Side-chain changes in a nanobody designed against a DUF1318 protein

The target was a DUF1318 domain-containing protein from Alphaproteobacteria: MKRMMALAGVFLLLSAPAMAQNMTPRGWDGLDDAKVQGLVGERYDGYVAPVREDVPQDMLPSIESINNERLERYEAIAERNRLELQAVQGLAGEKLIEMTPEGQYVMPQEGQWVRKNNNSHP

The starting binder was a nanobody (VHH): DVQLVESGGGLVQAGGSLRLSCAASGFTFSRFIMYWGRQAPGKGREWVSGIGGKGRYTAYASSVKGRFTISRDNAKNTLYLQMNNLKPEDTALYYCVKIANDDDLNIFDDDAGNYWGQGTQVTVSS

Structure prediction before any mutation:
Amino acid sequence: MKRMMALAGVFLLLSAPAMAQNMTPRGWDGLDDAKVQGLVGERYDGYVAPVREDVPQDMLPSIESINNERLERYEAIAERNRLELQAVQGLAGEKLIEMTPEGQYVMPQEGQWVRKNNNSHP
Amino acid sequence: DVQLVESGGGLVQAGGSLRLSCAASGFTFSRFIMYWGRQAPGKGREWVSGIGGKGRYTAYASSVKGRFTISRDNAKNTLYLQMNNLKPEDTALYYCVKIANDDDLNIFDDDAGNYWGQGTQVTVSS
Repeated sequence: MKRMMALAGVFLLLSAPAMAQNMTPRGWDGLDDAKVQGLVGERYDGYVAPVREDVPQDMLPSIESINNERLERYEAIAERNRLELQAVQGLAGEKLIEMTPEGQYVMPQEGQWVRKNNNSHP
Repeated sequence: DVQLVESGGGLVQAGGSLRLSCAASGFTFSRFIMYWGRQAPGKGREWVSGIGGKGRYTAYASSVKGRFTISRDNAKNTLYLQMNNLKPEDTALYYCVKIANDDDLNIFDDDAGNYWGQGTQVTVSS
């Protein structure tokens, strides 16, 4: 199977920027790029959202698709383990925020975007 | 190496209480979701209660909600489960579990690279 050939596959005659994202998880490939660019971030409740109001409008269907997939997964976890959905969402949000690389945006509390800082551990 | 050592199990009469502890080492404890699982004889593993790395978020299976309280002390690298109003159906081997260090949402999957302790036996007599 092609290893992100479309991204690194810019065998353009012109010099293309190096694609640093060779470990992109399966799914929507643009999410990692959007996070690196500061356009999207991880929320405290386990969903992604635009960091600012002026994100490209064609990104919104992709964000919704990711969140629908996440919701389905959280619902399955909650049902299988007999948990409340909101508890699953909160734990997932904390994990995804913790795994977010330094410099990318997270919303650890409703309504407050911050840049992740690996030096400010609790 | 990740190490998880459970303690505090024992024999208790129905209606009684126990407090389980899990001493953790080999990783930055406060960065990880931890949870308790249990396995009764002849049954599959059951997810019991989980807690976020900073202790802010908790989750409980419906069978234990209101009776069990999960907590953690990040200064001591220790996870706790306070079990009150114990019932015979709570009889099981109880395991401390560390969530895997990846971006996958496999929070509750046995095969997701989670680390399990050896377990501590809780036996509730009628």

The site comprised two helical stretches of the target and the loop between them. It offered a hydrophobic surface, including Y74, I77, L83, L91, A92, L96 and M99, among the basic residues R73, R80 and K95 and the acidic residues E84, E94 and E98. Residues are numbered sequentially along each chain, without an antibody numbering scheme. None of these binders was made or assayed, and all structures and outcomes are predictions. Each variant was built from, and compared with, the best design so far, called the baseline.

The first variant changed the binder's CDR3 with D104P and D109E. D104 had formed a salt bridge with target R73 and a backbone hydrogen bond to K95, while D109 had paired with target R80. The variant ranked worse, so the starting binder remained the baseline. The proline lay against target K95, L96 and M99, and the glutamate kept the bridge to R80, but binder R31, I99 and L105 each lost some packing. The new contacts probably did not repay these losses and the broken polar bonds.

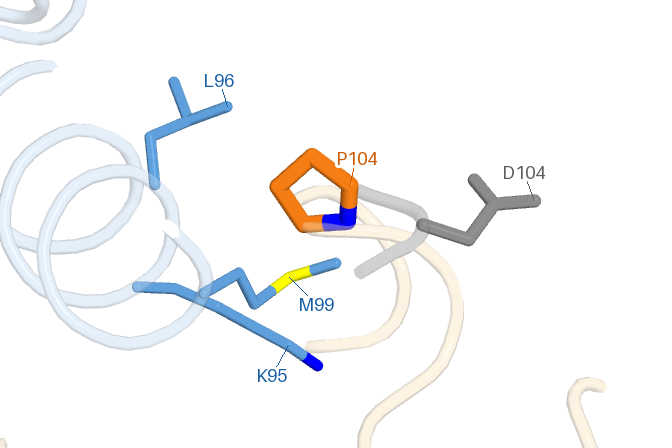
D104P near target K95, L96 and M99, with the old binder laid onto the new pose, the old side chain in gray, the new one in orange and target residues in blue. Dashes in these pictures mark polar contacts in a single prediction; the text goes by what most predictions agree on, which may be fewer bonds.

I99T and N101F altered the same loop, where I99 had rested against target K95 and N101 had only grazed target M99. This pair ranked far worse, and no reliable complex was predicted. Lost packing at the threonine or crowding by the new ring could have been responsible.

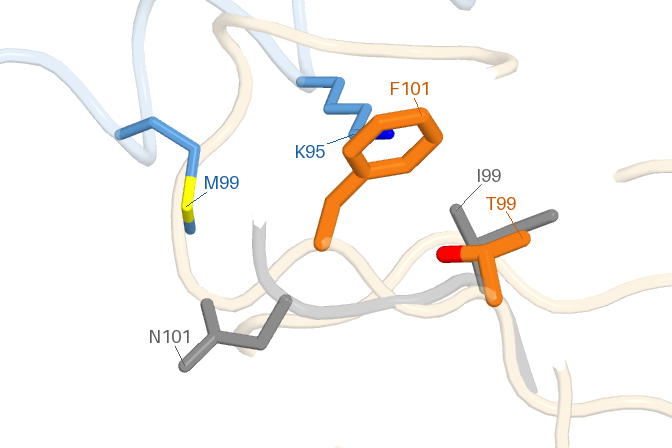
N101F and I99T beside target K95 and M99, with the variant laid onto the earlier pose.

K54L in CDR2 was combined with D103M in CDR3. K54 had made a backbone hydrogen bond to target E94, a salt bridge with E98 and a contact with P122, whereas D103 had scarcely reached target M99. The result ranked far worse and could not be placed with confidence. Removing a positive charge beside the target's glutamates was a plausible cause.

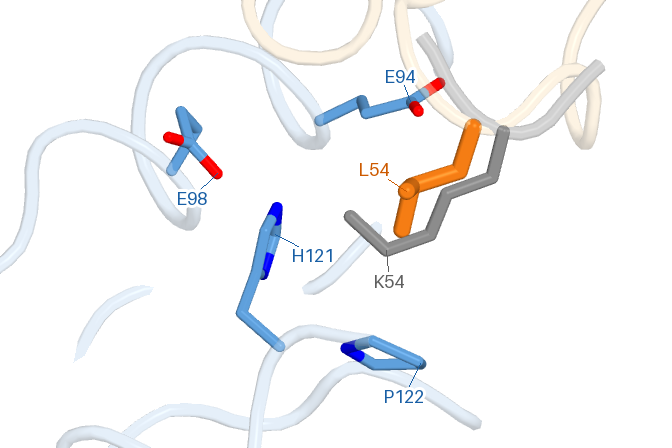
K54L with target E94, E98, H121 and P122.

The next variant carried G53D and Y57F in CDR2 and A100G and N106S in CDR3. In the baseline, G53 made a backbone hydrogen bond to target E94, Y57 covered target G90 and E94, A100 brushed target K95, and N106 hydrogen-bonded to target R73. The variant ranked far worse, with no dependable binding geometry. An aspartate near E94 may have been repelled, and serine may have been too short to reach R73.

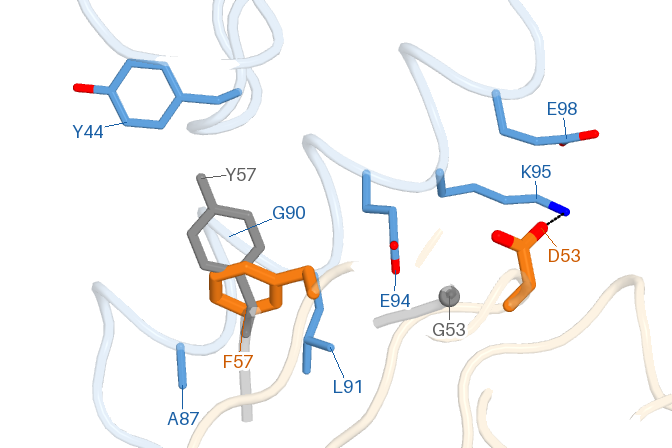
Y57F and G53D with target residues including G90, L91, E94 and E98.

In CDR3, L105M and D109S replaced a leucine that sat against target Y74 and L96, its backbone bonded to R73, and the aspartate paired with target R80. Together they ranked far worse and left the binding mode unresolved. Serine cannot form a salt bridge, and flexible methionine may have filled the leucine's place less well.

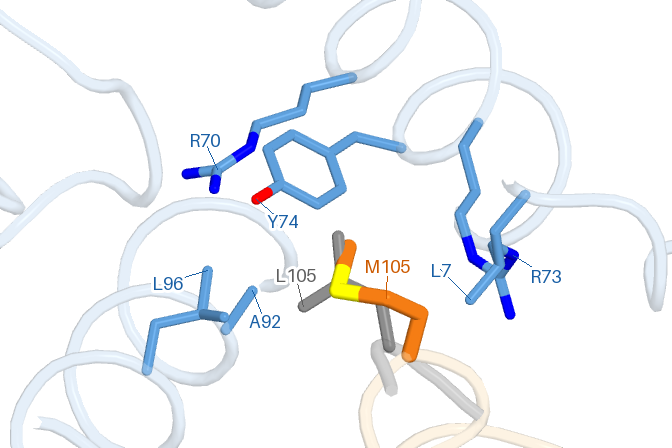
L105M among target R70, R73, Y74 and L96.

R31K in CDR1 came with D102I, D103S and F108H in CDR3. Binder R31 and D102 had formed salt bridges with target E98 and K95, respectively, D103 had been peripheral, and F108 had nestled against target I77, L83 and L91. The variant ranked far worse, without a trustworthy pose. A polar histidine would be expected to suit that aliphatic patch poorly, although the lost charge near K95 could also have mattered.

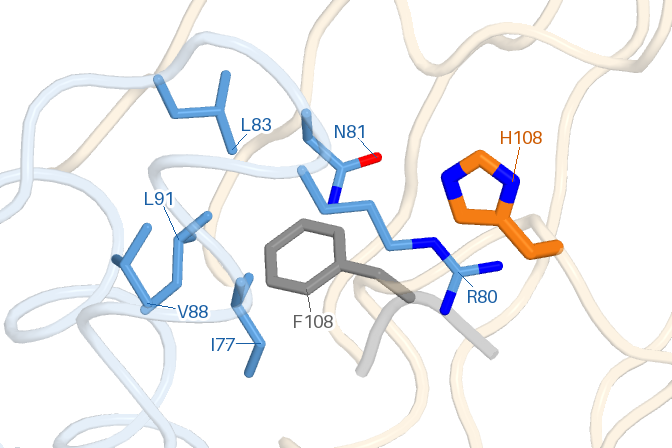
F108H near target I77, L83 and L91, with the variant laid onto the earlier pose.

I33A, Y57A, D104P and I107V spanned all three CDRs. I33 had contacted target L91 and K95, Y57 had covered target G90 and E94, D104 had bonded to target R73 and K95, and I107 had met target A92. This combination ranked worse. A57 reached target L91, and binder G55, R56 and A57 gained backbone hydrogen bonds to E94. P104 lay on target L96 and M99, and V107 on L91 and A92. However, A33 held no steady contact, binder R31 lost its salt bridge, and framework S62 lost its backbone bond to target R82. These losses probably outweighed the closer fit of CDR2.

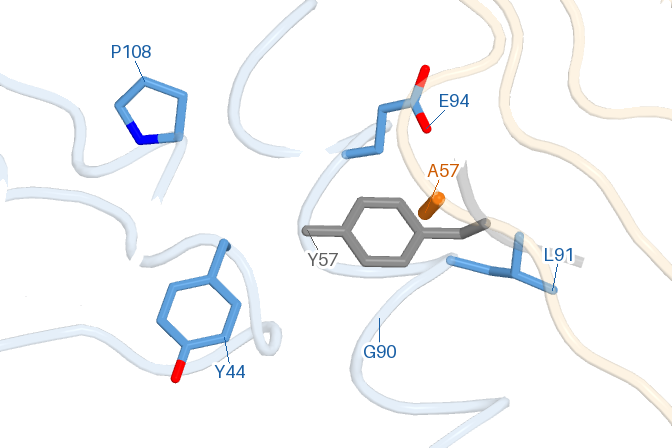
Y57A with target Y44, G90, L91, E94 and P108.

Another variant combined I51P, G52K, N106Y and F108V. Binder I51 and G52 had lightly touched target L91, with G52 also near E94; N106 had bonded to target R73, and F108 had covered the aliphatic patch. It ranked far worse, and its placement was uncertain. Proline may have distorted the strand entering CDR2, while valine offered much less packing surface than phenylalanine.

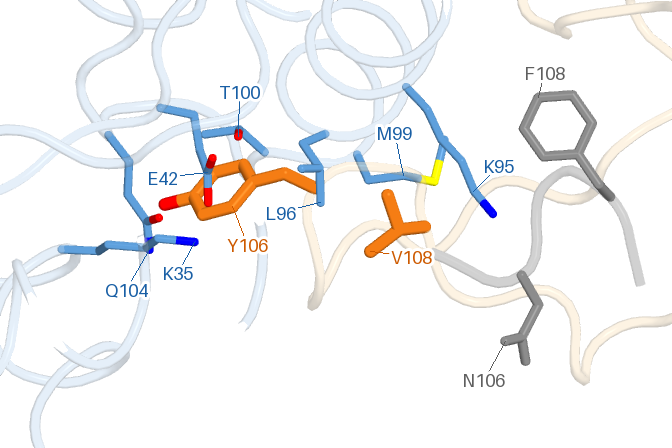
F108V and N106Y with target residues including K95, L96 and M99, the variant laid onto the earlier pose.

D102V and D103M exchanged adjacent CDR3 acids for hydrophobic residues. The first had been paired with target K95, and the second had lain at the edge of target M99. The design ranked far worse and yielded no credible complex. The changes may have deprived K95 of a counter-charge while exposing nonpolar groups to water.

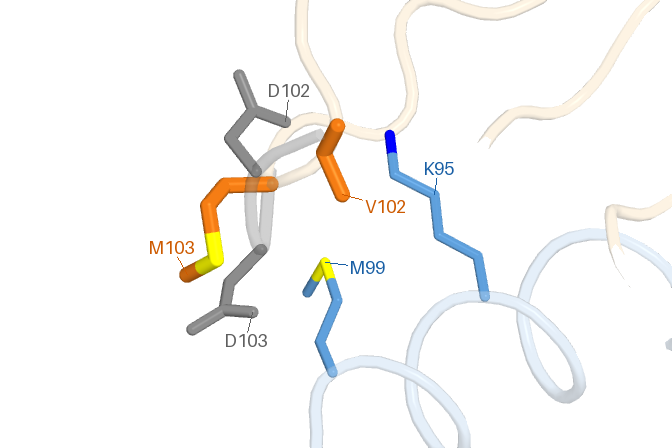
D102V and D103M with target K95 and M99.

Y57Q and A59Y in CDR2 were joined by N106Q and I107W in CDR3. Y57 had lain over target G90 and E94, and A59 just within reach of L83, A87 and L91; N106 had bonded to target R73, and I107 had contacted A92. The ranking was far worse, with the pose in doubt. Tyrosine and tryptophan may have been too bulky so close to the target helix.

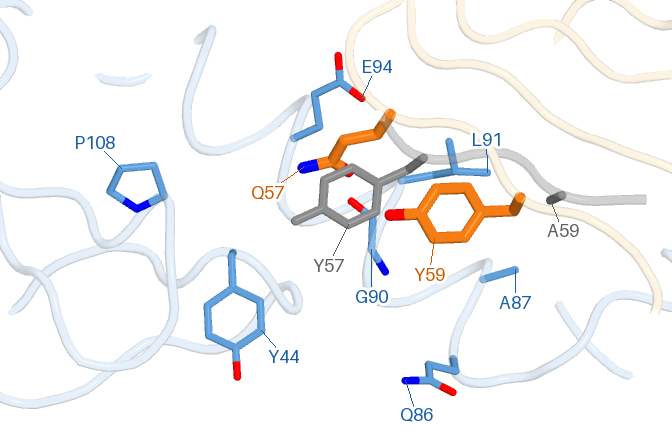
A59Y and Y57Q with target residues including A87, G90, L91 and E94.

R31K and F108L kept a positive charge where R31 had paired with target E98 and a hydrophobic group where F108 had met target I77, L83 and L91. The pair ranked far worse, and the prediction gave no reliable arrangement. The patch may need the breadth of a phenyl ring, although an effect of the lysine could not be excluded.

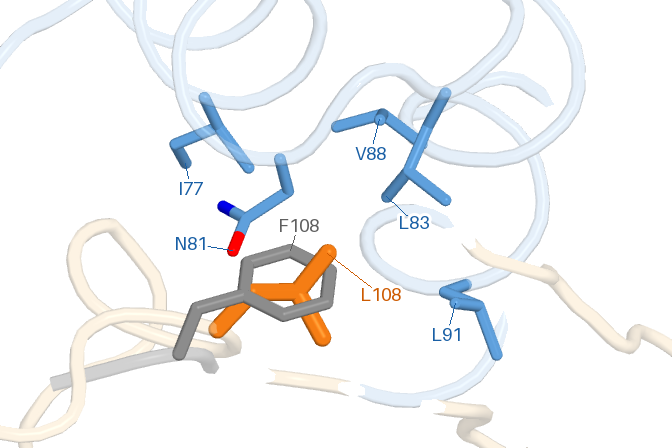
F108L with target I77, N81, L83, V88 and L91.

I51S and T58Q changed CDR2 residues that had only skimmed target L91 and A87, respectively. This variant ranked about the same and was not carried forward. Both new residues stayed marginal, while binder I107 gained contact with L91. These positions were probably tolerant because they contributed little to the interface.

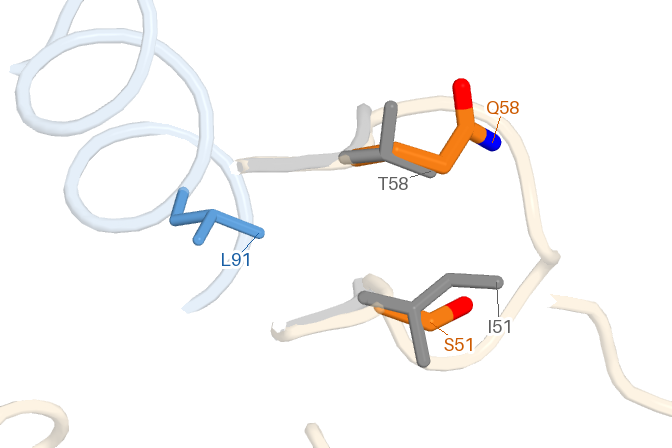
I51S and T58Q with target L91.

G52F, G53F, A59V and F108Y each enlarged a residue. G52 had been close to target L91 and E94, G53 had bonded to E94, A59 had bordered target L83, A87 and L91, and F108 had occupied the aliphatic patch. The set ranked far worse, leaving no pose firm enough to interpret. Rings in place of glycines may have crowded CDR2, and the tyrosine hydroxyl may have lacked a partner.

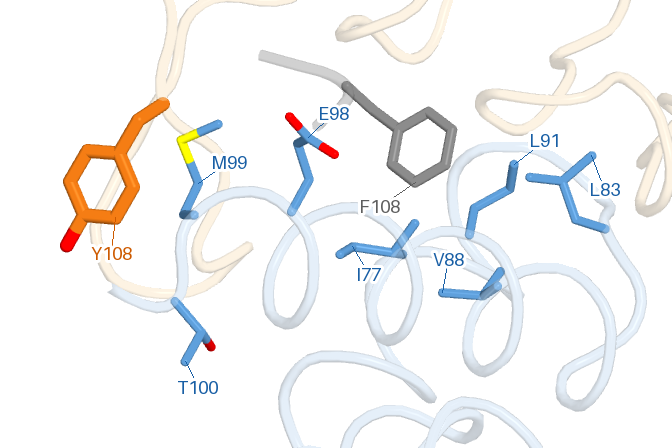
F108Y with target residues including I77, L83, V88 and L91, the variant laid onto the earlier pose.

I99D and D109E altered the CDR3 isoleucine that had leaned on target K95 and the aspartate bridged to target R80. The variant ranked far better and became the baseline. D99 now formed a salt bridge with K95, and E109 preserved the one with R80. Binder N106 gained a backbone bond to K95, and Y57 and K65 added packing, although G53 lost its bond to target E94 and framework W47 lost some contacts. Giving K95 another acidic partner was the likeliest benefit, but neither change was tried alone.

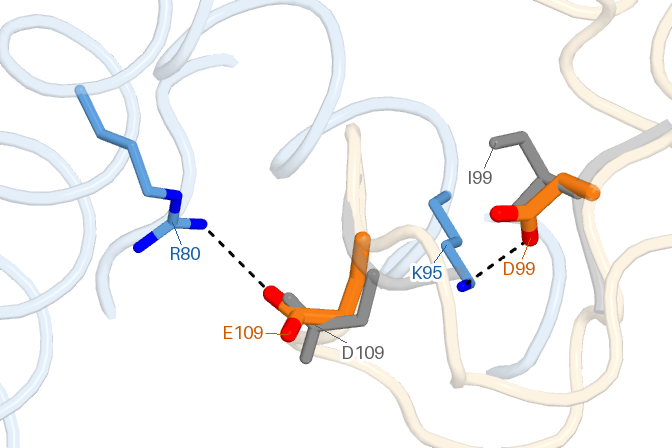
D109E and I99D with target R80 and K95.

G52D, G53Y, I107P and F108L were made on this baseline. Both glycines had lain at the fringe of target E94, I107 had rested on target V88 and A92, and F108 on I77, L83 and L91. The outcome was a far worse ranking. Y53 contacted target E94 and E98, but D52 put a like charge beside E94, to which binder K54 lost its bond. P107 made no lasting contact, and L108 met only target N81. Repulsion and lost hydrophobic packing probably both contributed.

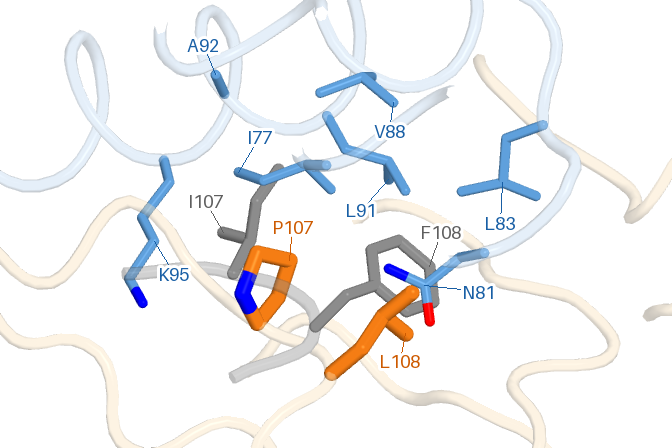
F108L and I107P with target residues including I77, N81, L83, V88, L91 and A92.

G53S, R56I and Y57A in CDR2 were combined with D104P. Y57 had covered target G90, L91 and E94. The others had made only glancing contacts in this baseline: G53 with target E94, R56 with target P108, and D104 with target K95 and M99. The variant ranked better, and all four changes were carried forward. Binder residues 53 to 57 now each made a backbone hydrogen bond to E94, S53 also bonded to target E98, and P104 lay on target L96 and M99. Removing the tyrosine ring may have let CDR2 close around E94, as in the earlier Y57A variant, this time with I33 intact. The proline may also have cost less than before, since D104 no longer had a salt bridge to lose.

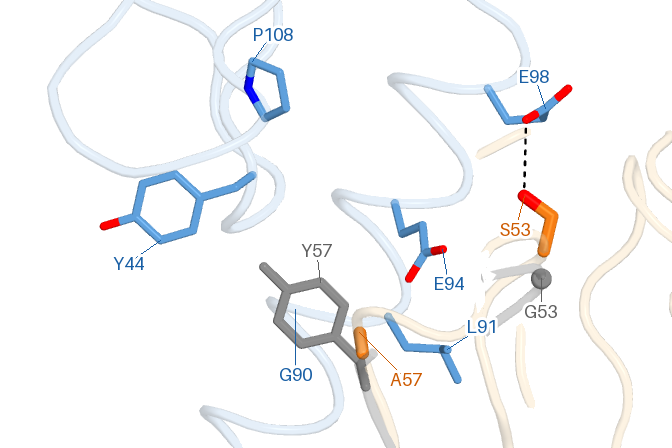
Y57A and G53S with target residues including G90, L91, E94 and E98.

A59F and I107A enlarged a CDR2 residue that had touched target A87 and shortened a CDR3 residue that had fitted against target V88, L91 and A92. They ranked far worse. F59 reached target L83 and L91, but A107 had no stable contact, and the bonds from binder K54 to target E98 and from binder S62 to target R82 disappeared. The alanine probably left a gap, and the ring may have shifted the binder.

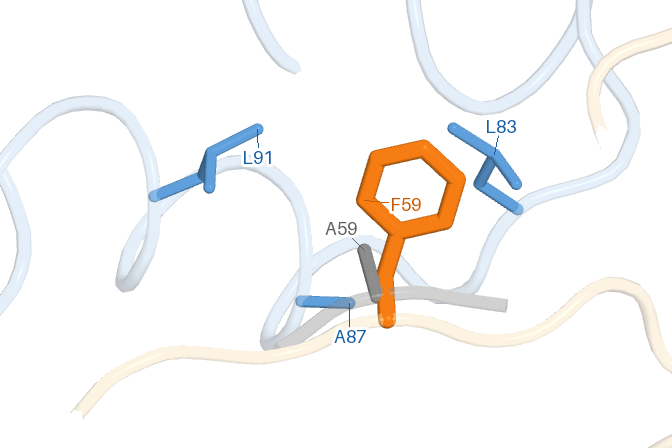
A59F with target L83, A87 and L91.

G52D and A59P in CDR2 accompanied D99N and L105Y in CDR3. G52 had been near target L91 and E94, A59 had contacted A87, D99 had paired with K95, and L105 had sat among target R70, R73, Y74 and L96. This variant ranked far worse and could not be positioned reliably. An acid beside E94, a lost charge at K95, a constrained backbone and an oversized ring were all possible causes.

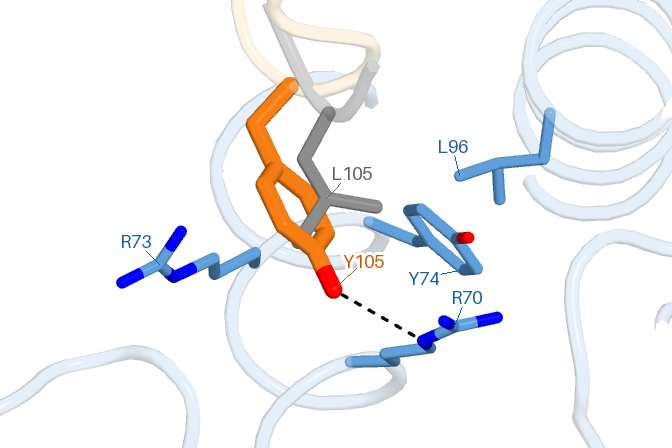
L105Y with target R70, R73, Y74 and L96.

The best design overall ranked far better than the start and had a confidently predicted interface. It carried G53S, R56I, Y57A, I99D, D104P and D109E: DVQLVESGGGLVQAGGSLRLSCAASGFTFSRFIMYWGRQAPGKGREWVSGIGSKGIATAYASSVKGRFTISRDNAKNTLYLQMNNLKPEDTALYYCVKDANDDPLNIFEDDAGNYWGQGTQVTVSS

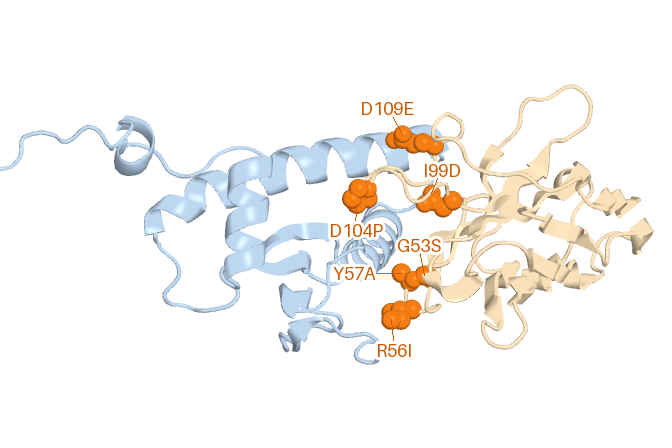
The final complex, with the target in pale blue, the binder in pale orange and side chains that differ from the start as orange spheres.

Against this target, the predictions favored a CDR3 with a hydrophobic center and acidic flanks. Binder L105 lay on target Y74 and L96, I107 on V88, L91 and A92, and F108 on I77, L83 and L91, with binder P104 and I33 extending the packing. Around them, acids at binder positions 99 and 109 paired with target K95 and R80, and N106 bonded to R73. In CDR2, the predictions favored small residues at 52, 53, 57 and 59, a backbone free to wrap target E94, and a lysine at 54 facing E98. Framework S62 and K65 held the target loop at R82 and E84.

The predictions disfavored variants that put acids or bulky groups at binder positions 52 and 53, added rings at 59, removed the charge at 54, 99, 102 or 109, or replaced I33, L105, N106, I107 or F108. Because every variant combined changes, these preferences for single positions remain inferences.